The target was a DUF1653 domain-containing protein.

Target sequence: MTEQEAERIATHRHYKGGLYRVIGVARHSETEERLVVYEQLWPKERSLWVRPEAMFEETLADGTPRFRKLAD

Starting nanobody, numbered sequentially along its chain: EVQLLESGGGLVQPGGSLRLSCAASGFTLSQYAMSWVRQAPGKGPEWVSGIGTIYGSTYYAASVKGRFTISRDNSKNTLYLQMNSLRAEDTAVYYCARGFTPGGPKPLNPRGQGTLVTVSS

In silico complex, binder last:
């Protein structure tokens, strides 16, 4: 999809510039760890990912959020 | 201009409670992970608590878990820290900060000027 198409549905931008859509938060069935379920939209091919919630919310050493929440 | 203004500090006896507030301006609070950080006299900054951006999940340092509660009111663009069962070791200047680095002593920027909490008999 194009960047403009991805921007219409994206919820977050990764610090390296990619656009993503958070679908929700799941719990790992054995450990109960909270995992953010999110979709990679652009610039790479669409794919589905998970990451621990604390890591998803992390601020990098330079003060940049790993994933920046976009305005509605 | 991004600004954070902490308030609600004061003198309290051990076992007491305080509620800190952090008024944010210049940005939308709900778009950033937010933290409370404290600095005791003569010590480096200590991360206390954080709140995330997706479902507002909350995180706590082991030293305060079960006693402190972070929350926010997006309609008022304000972050809160409810502090219960206060102890002498909780005495510090408390800052709210934009960002989330749990378990680290790193100060987060931007942050406000802080509000002093003193827990003393």

All structures, and the effect of every replacement, were computed rather than measured.

## Variant 1: T53S

Our calculations indicated that T53S, in the binder's CDR2, favored complex formation. Serine kept threonine's hydrogen bond to target E57 and its backbone bonds to target E57 and K69, giving up only the packing against E57. Binder I54 exchanged target V36 for H12 and E57, and binder Q31 left target A71. Removing the methyl group may have let the loop settle better while preserving the hydroxyl. This variant became the parent sequence, on which further replacements were made and against which they were judged.

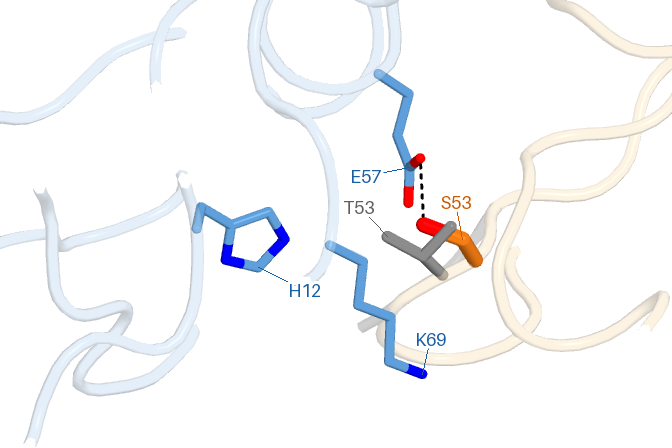
T53S, with the old side chain in gray, the new one in orange, and target H12, E57 and K69 in blue. Dashes in these pictures mark polar contacts in a single prediction; the text follows the consensus of the predictions, so the two can differ.

## Variant 2: S57D

The CDR2 replacement S57D was predicted to make a far looser binder than the parent sequence. Serine had hydrogen-bonded to target R34 and E53, whereas the aspartate variant could not be placed reliably on the target. Repulsion between the new carboxylate and target E53 was a plausible cause. Serine stayed.

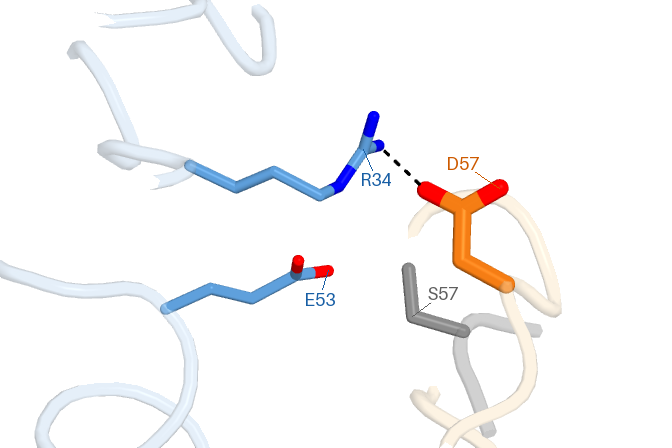
S57D beside target R34 and E53.

## Variant 3: G52L, G104N and P107A

For predicted binding, G52L in CDR2 together with G104N and P107A in CDR3 was beneficial. Binder G52 had only grazed target E57, but leucine lay against both E53 and E57 of the target helix. Glutamate, although charged at its tip, has methylene groups on which a nonpolar side chain can rest. Binder A107 packed against target A61 and binder N104 brushed it, where neither predecessor had made a lasting contact.

Nearby, binder I54 exchanged target H12 for V25 and V36, binder Y55 exchanged target G24 for R34, and binder S53 lost its backbone bond to target K69. The added packing may explain the gain, though no single replacement could be credited. All three entered the parent sequence.

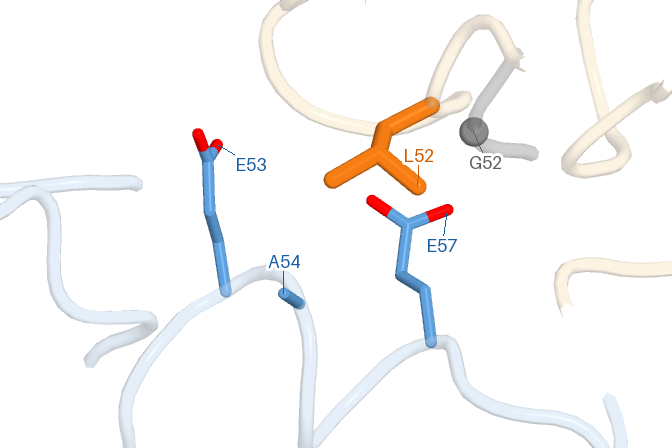
G52L beside target E53, A54 and E57.

## Variant 4: Y55W, A107E and L108E

Judged against the parent sequence, the variant with Y55W in CDR2 and A107E and L108E in CDR3 had a looser modelled hold. Tryptophan rested on target V25 and R34, as tyrosine had. Neither glutamate engaged the target steadily, so the packing of binder A107 on target A61 and of binder L108 on target T59 disappeared. Charged side chains probably suited these small contacts poorly, although the tryptophan may also have contributed. None was kept.

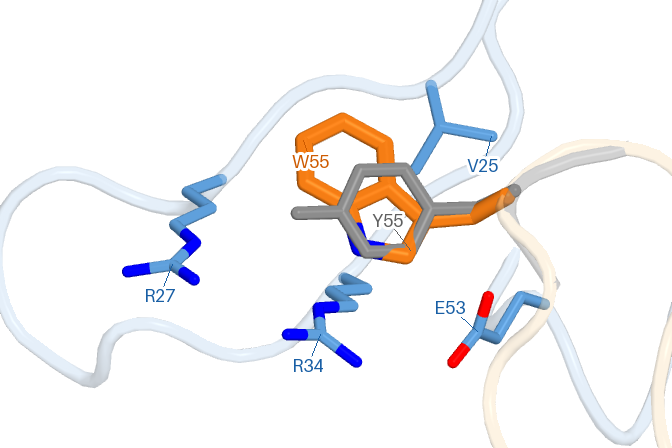
Y55W with target V25, R27, R34 and E53.

## Variant 5: Q31R, Y55T and N104G

The computed outcome of Q31R, Y55T and N104G, one replacement in each CDR, was strongly negative for binding. Binder Q31 had packed against target K69. Arginine added a salt bridge to target D72 and a hydrogen bond to the backbone of target A71, but brought its positive charge close to that of K69. Binder T55 kept target V25 and exchanged target R34 for a hydrogen bond to target E53, while binder G104 lacked the light touch on target A61.

Binder I54 also lost target V22, and binder Y59 lost its hydrogen bond to target E53. These losses and the charge repulsion may have outweighed the new polar bonds. The parent sequence was unchanged.

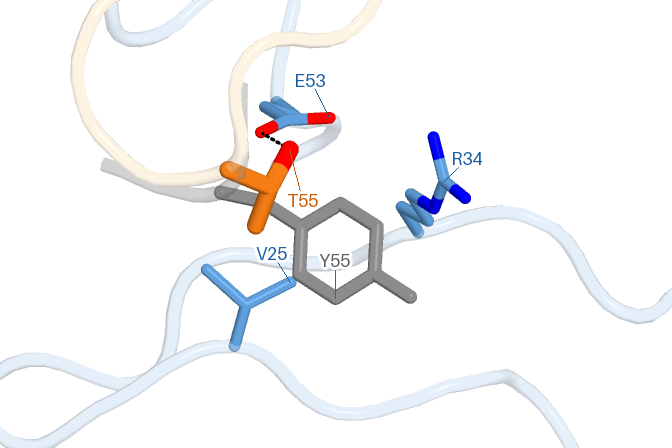
Y55T with target V25, R34 and E53.

## Variant 6: Q31S

In the model, Q31S in CDR1 left the binder about as sticky toward the target as before. Glutamine had rested on target K69, which the shorter serine scarcely reached, suggesting that this contact contributed little. Glutamine was retained.

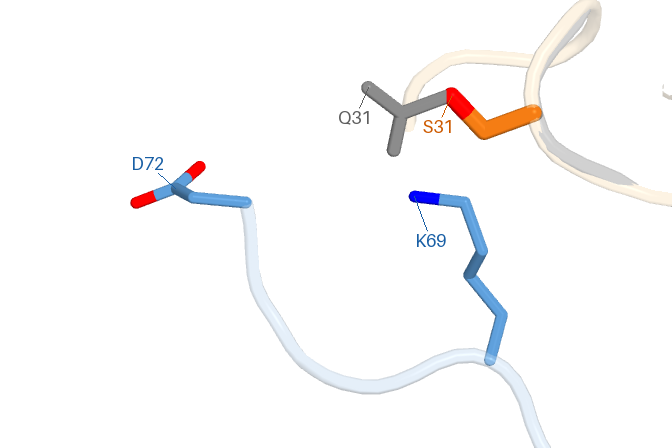
Q31S near target K69 and D72.

## Variant 7: S57Y

Our calculations indicated that S57Y in CDR2 strongly disfavored complex formation. Serine's hydrogen bond to target E53 gave way to ring packing against target V25, R34 and E53, and binder Y55 moved from target R34 to G24. The new ring may have crowded its neighbor. Taken with S57D, this suggested a site suited to a small, uncharged hydrogen-bonding residue, and serine remained.

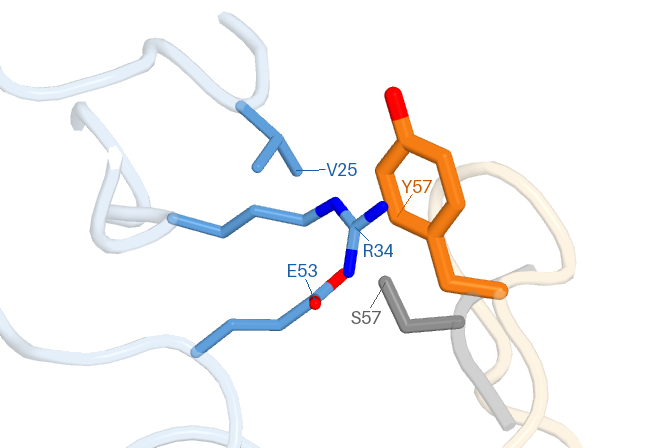
S57Y among target V25, R34 and E53.

## Variant 8: L52R

L52R in CDR2 was predicted to make the binder much looser than the parent sequence. Leucine had lain against target E53 and E57. Arginine might seem a natural partner for those glutamates, yet no dependable bound arrangement emerged, leaving no contacts to interpret. Perhaps the site could fit a compact nonpolar group but not a long charged one. Leucine was kept.

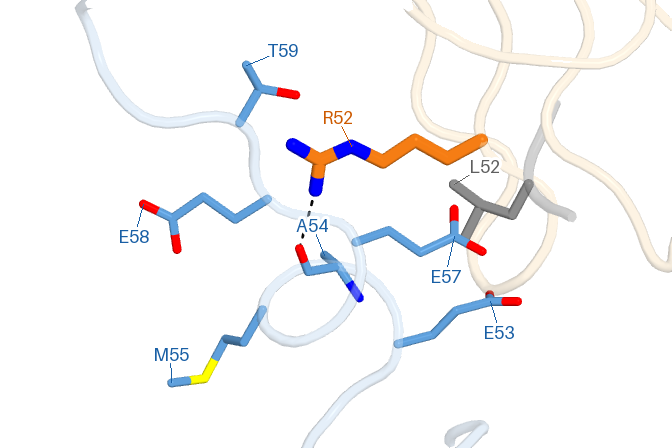
L52R beside the target stretch from E53 to T59.

## Variant 9: T101N

As far as computed binding went, T101N in CDR3 was beneficial. Threonine had packed against target T59, whereas asparagine hydrogen-bonded to that residue's backbone. A side-chain amide pairs well with exposed peptide groups, and the new bond probably accounted for the gain, which came even as binder Q31 stopped packing on target K69. T101N joined the parent sequence.

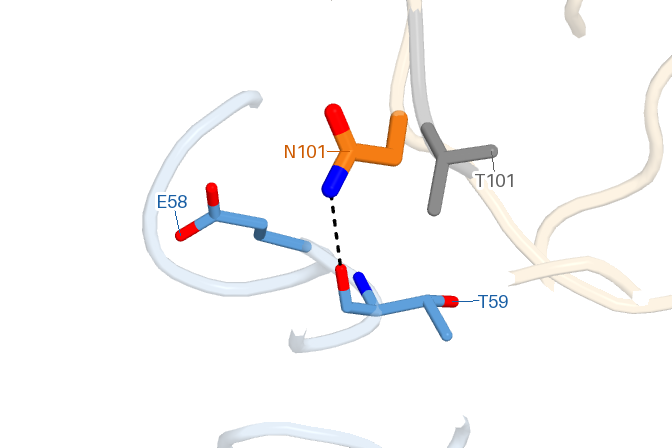
T101N beside target E58 and T59.

## Variant 10: S53E

Relative to the new parent sequence, S53E in CDR2 loosened the predicted hold on the target. The binder's backbone still bonded to target E57, but serine's side-chain hydrogen bond was replaced by a negative charge close to that same glutamate. A new salt bridge with target K69 apparently did not repay the cost, and the replacement was dropped.

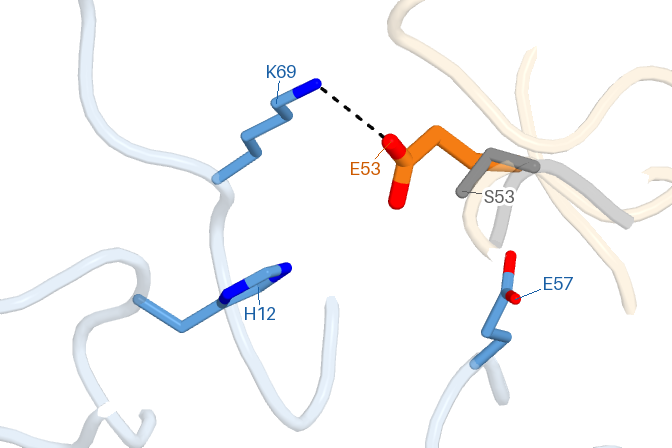
S53E with target H12, E57 and K69.

## Variant 11: F100D

F100D in CDR3 was computed to be strongly negative for binding. Phenylalanine had rested on target A54 while its backbone hydrogen-bonded to target T59. With aspartate, the complex could not be modelled with confidence. Although any backbone of this kind could in principle make those bonds, the ring may have held it in position, and an acid was probably unwelcome near the target's glutamate-rich helix. Phenylalanine stayed.

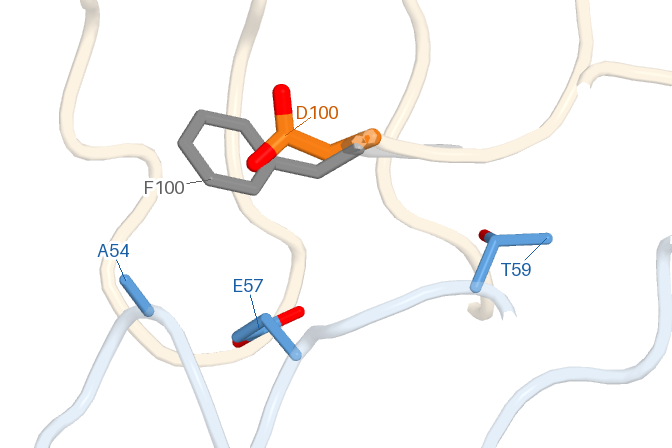
F100D with target A54, E57 and T59.

## Variant 12: Q31R

On its own, Q31R in CDR1 rendered the modelled binder far less sticky. Glutamine now only grazed target K69, while arginine hydrogen-bonded to its backbone. The contacts of CDR2 also shifted: binder I54 left target V25 and V36 for H12, and binder Y55 left target R34 for G24 and a hydrogen bond to the V25 backbone. This rearrangement, or the positive charge near target K69, may have caused the loss. Arginine was not adopted.

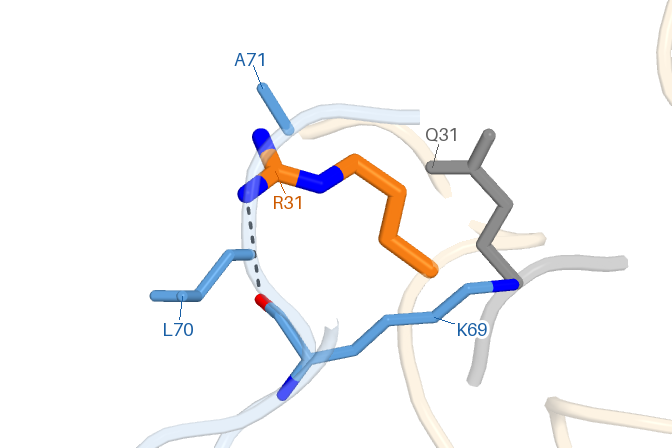
Q31R near target K69, L70 and A71.

## Variant 13: S53T, Y55G and A107P

Our calculations indicated that S53T and Y55G in CDR2, combined with A107P in CDR3, disfavored complex formation. Threonine preserved the hydrogen bonds to target E57, and proline reached target L60 as well as A61. Glycine, however, lost tyrosine's packing on target V25 and R34, retaining only a faint touch on V25. The missing ring was a plausible cause, but variant 1 had already favored serine over threonine, so the cost may have been shared. None was carried forward.

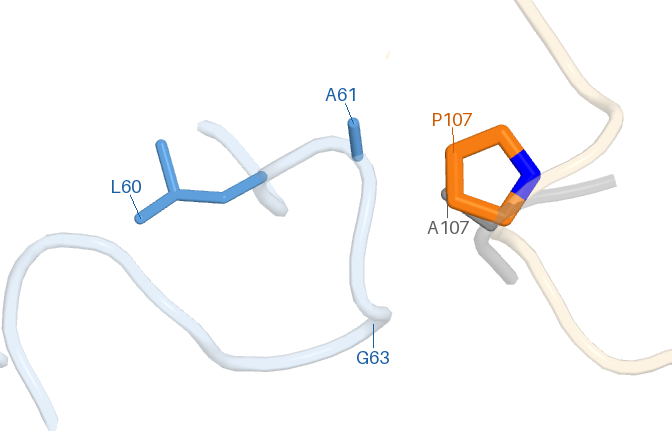
A107P beside target L60, A61 and G63.

## Variant 14: G99S

G99S in CDR3 was predicted to give a far looser binder. Serine packed against target T59, which glycine had hardly reached, but binder I54 and Y55 shifted as they had with Q31R alone, giving up packing on target V25, V36 and R34. Even a small side chain here may have altered how the whole binder sat. Glycine was retained.

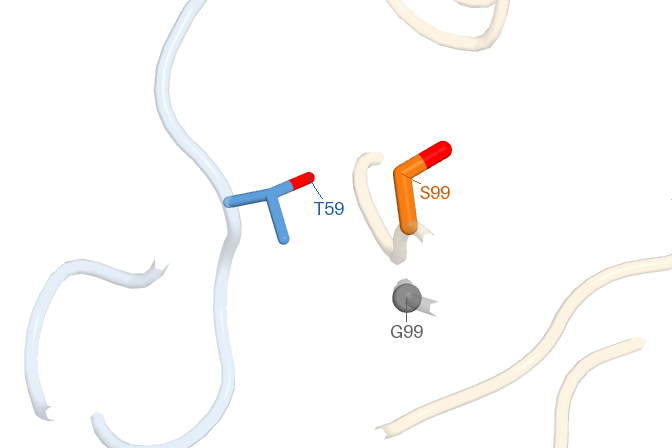
G99S beside target T59.

## Variant 15: Q31D

For predicted binding, Q31D in CDR1 was essentially neutral. Aspartate turned a marginal contact with target K69 into packing and a salt bridge. Such bridges often yield little because both charges must give up interactions with water, which may have applied here. The parent sequence kept glutamine.

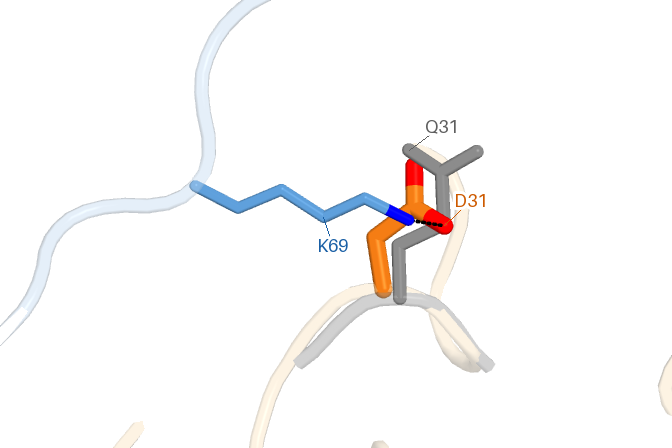
Q31D beside target K69.

## Variant 16: S53K

Judged against the parent sequence, the CDR2 variant S53K had a much looser computed hold. Lysine kept the backbone bond to target E57, replaced serine's side-chain hydrogen bond with a salt bridge, and packed against target K69. Meanwhile, binder I54 lost target V25, and binder Y55 moved from target R34 to G24. Since long side chains of either charge had fared worse than serine, size probably mattered at this position. Serine stayed.

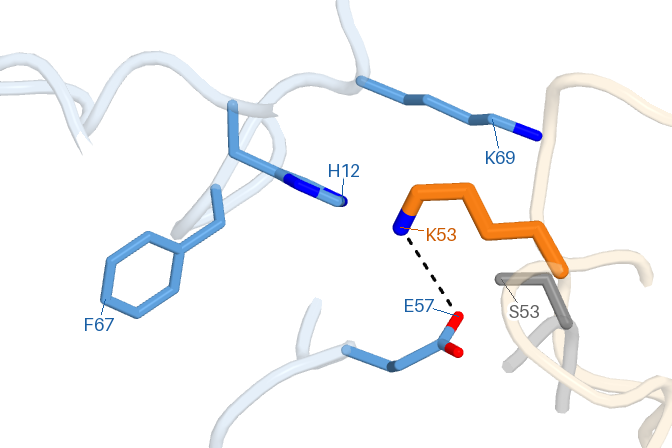
S53K with target H12, E57, F67 and K69.

## What the predictions favored

The best design was variant 9, which carried G52L, S53 in place of T53, T101N, G104N and P107A. It had a confidently modelled interface and was predicted to bind far better than the starting nanobody.

Final sequence: EVQLLESGGGLVQPGGSLRLSCAASGFTLSQYAMSWVRQAPGKGPEWVSGILSIYGSTYYAASVKGRFTISRDNSKNTLYLQMNSLRAEDTAVYYCARGFNPGNPKALNPRGQGTLVTVSS

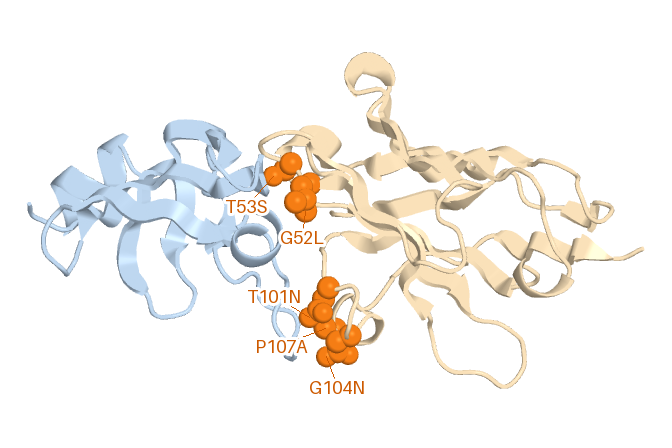
The final complex, with the target in pale blue, the binder in pale orange, and side chains that differ from the start as orange spheres.

The predictions favored a CDR2 that combined nonpolar packing with neutral hydrogen bonds. Binder L52 lay on target E53 and E57, binder I54 covered the hydrophobic patch of target V22, V25, V36 and F56, and the ring of binder Y55 rested on target V25 and R34. Small hydroxyl side chains were preferred at binder S53, facing target E57, and binder S57, facing target R34 and E53. Binder Y59 also hydrogen-bonded to target E53, though neither it nor I54 was ever replaced.

In CDR3, the predictions favored glycine at 99, an aromatic F100 on target A54 with its backbone bonded to target T59, and an amide at 101 for the T59 backbone. Nonpolar binder A107 and L108 met target A61 and T59, but were tested only in combinations. Binder position 31 tolerated glutamine, serine or aspartate.

The predictions argued against arginine at binder positions 31 and 52, bulk or charge at 53 and 57, serine at 99, and aspartate at 100. On this target, no added salt bridge came with better predicted binding, and preserving the close fit of CDR2 appeared to matter more than pairing charges.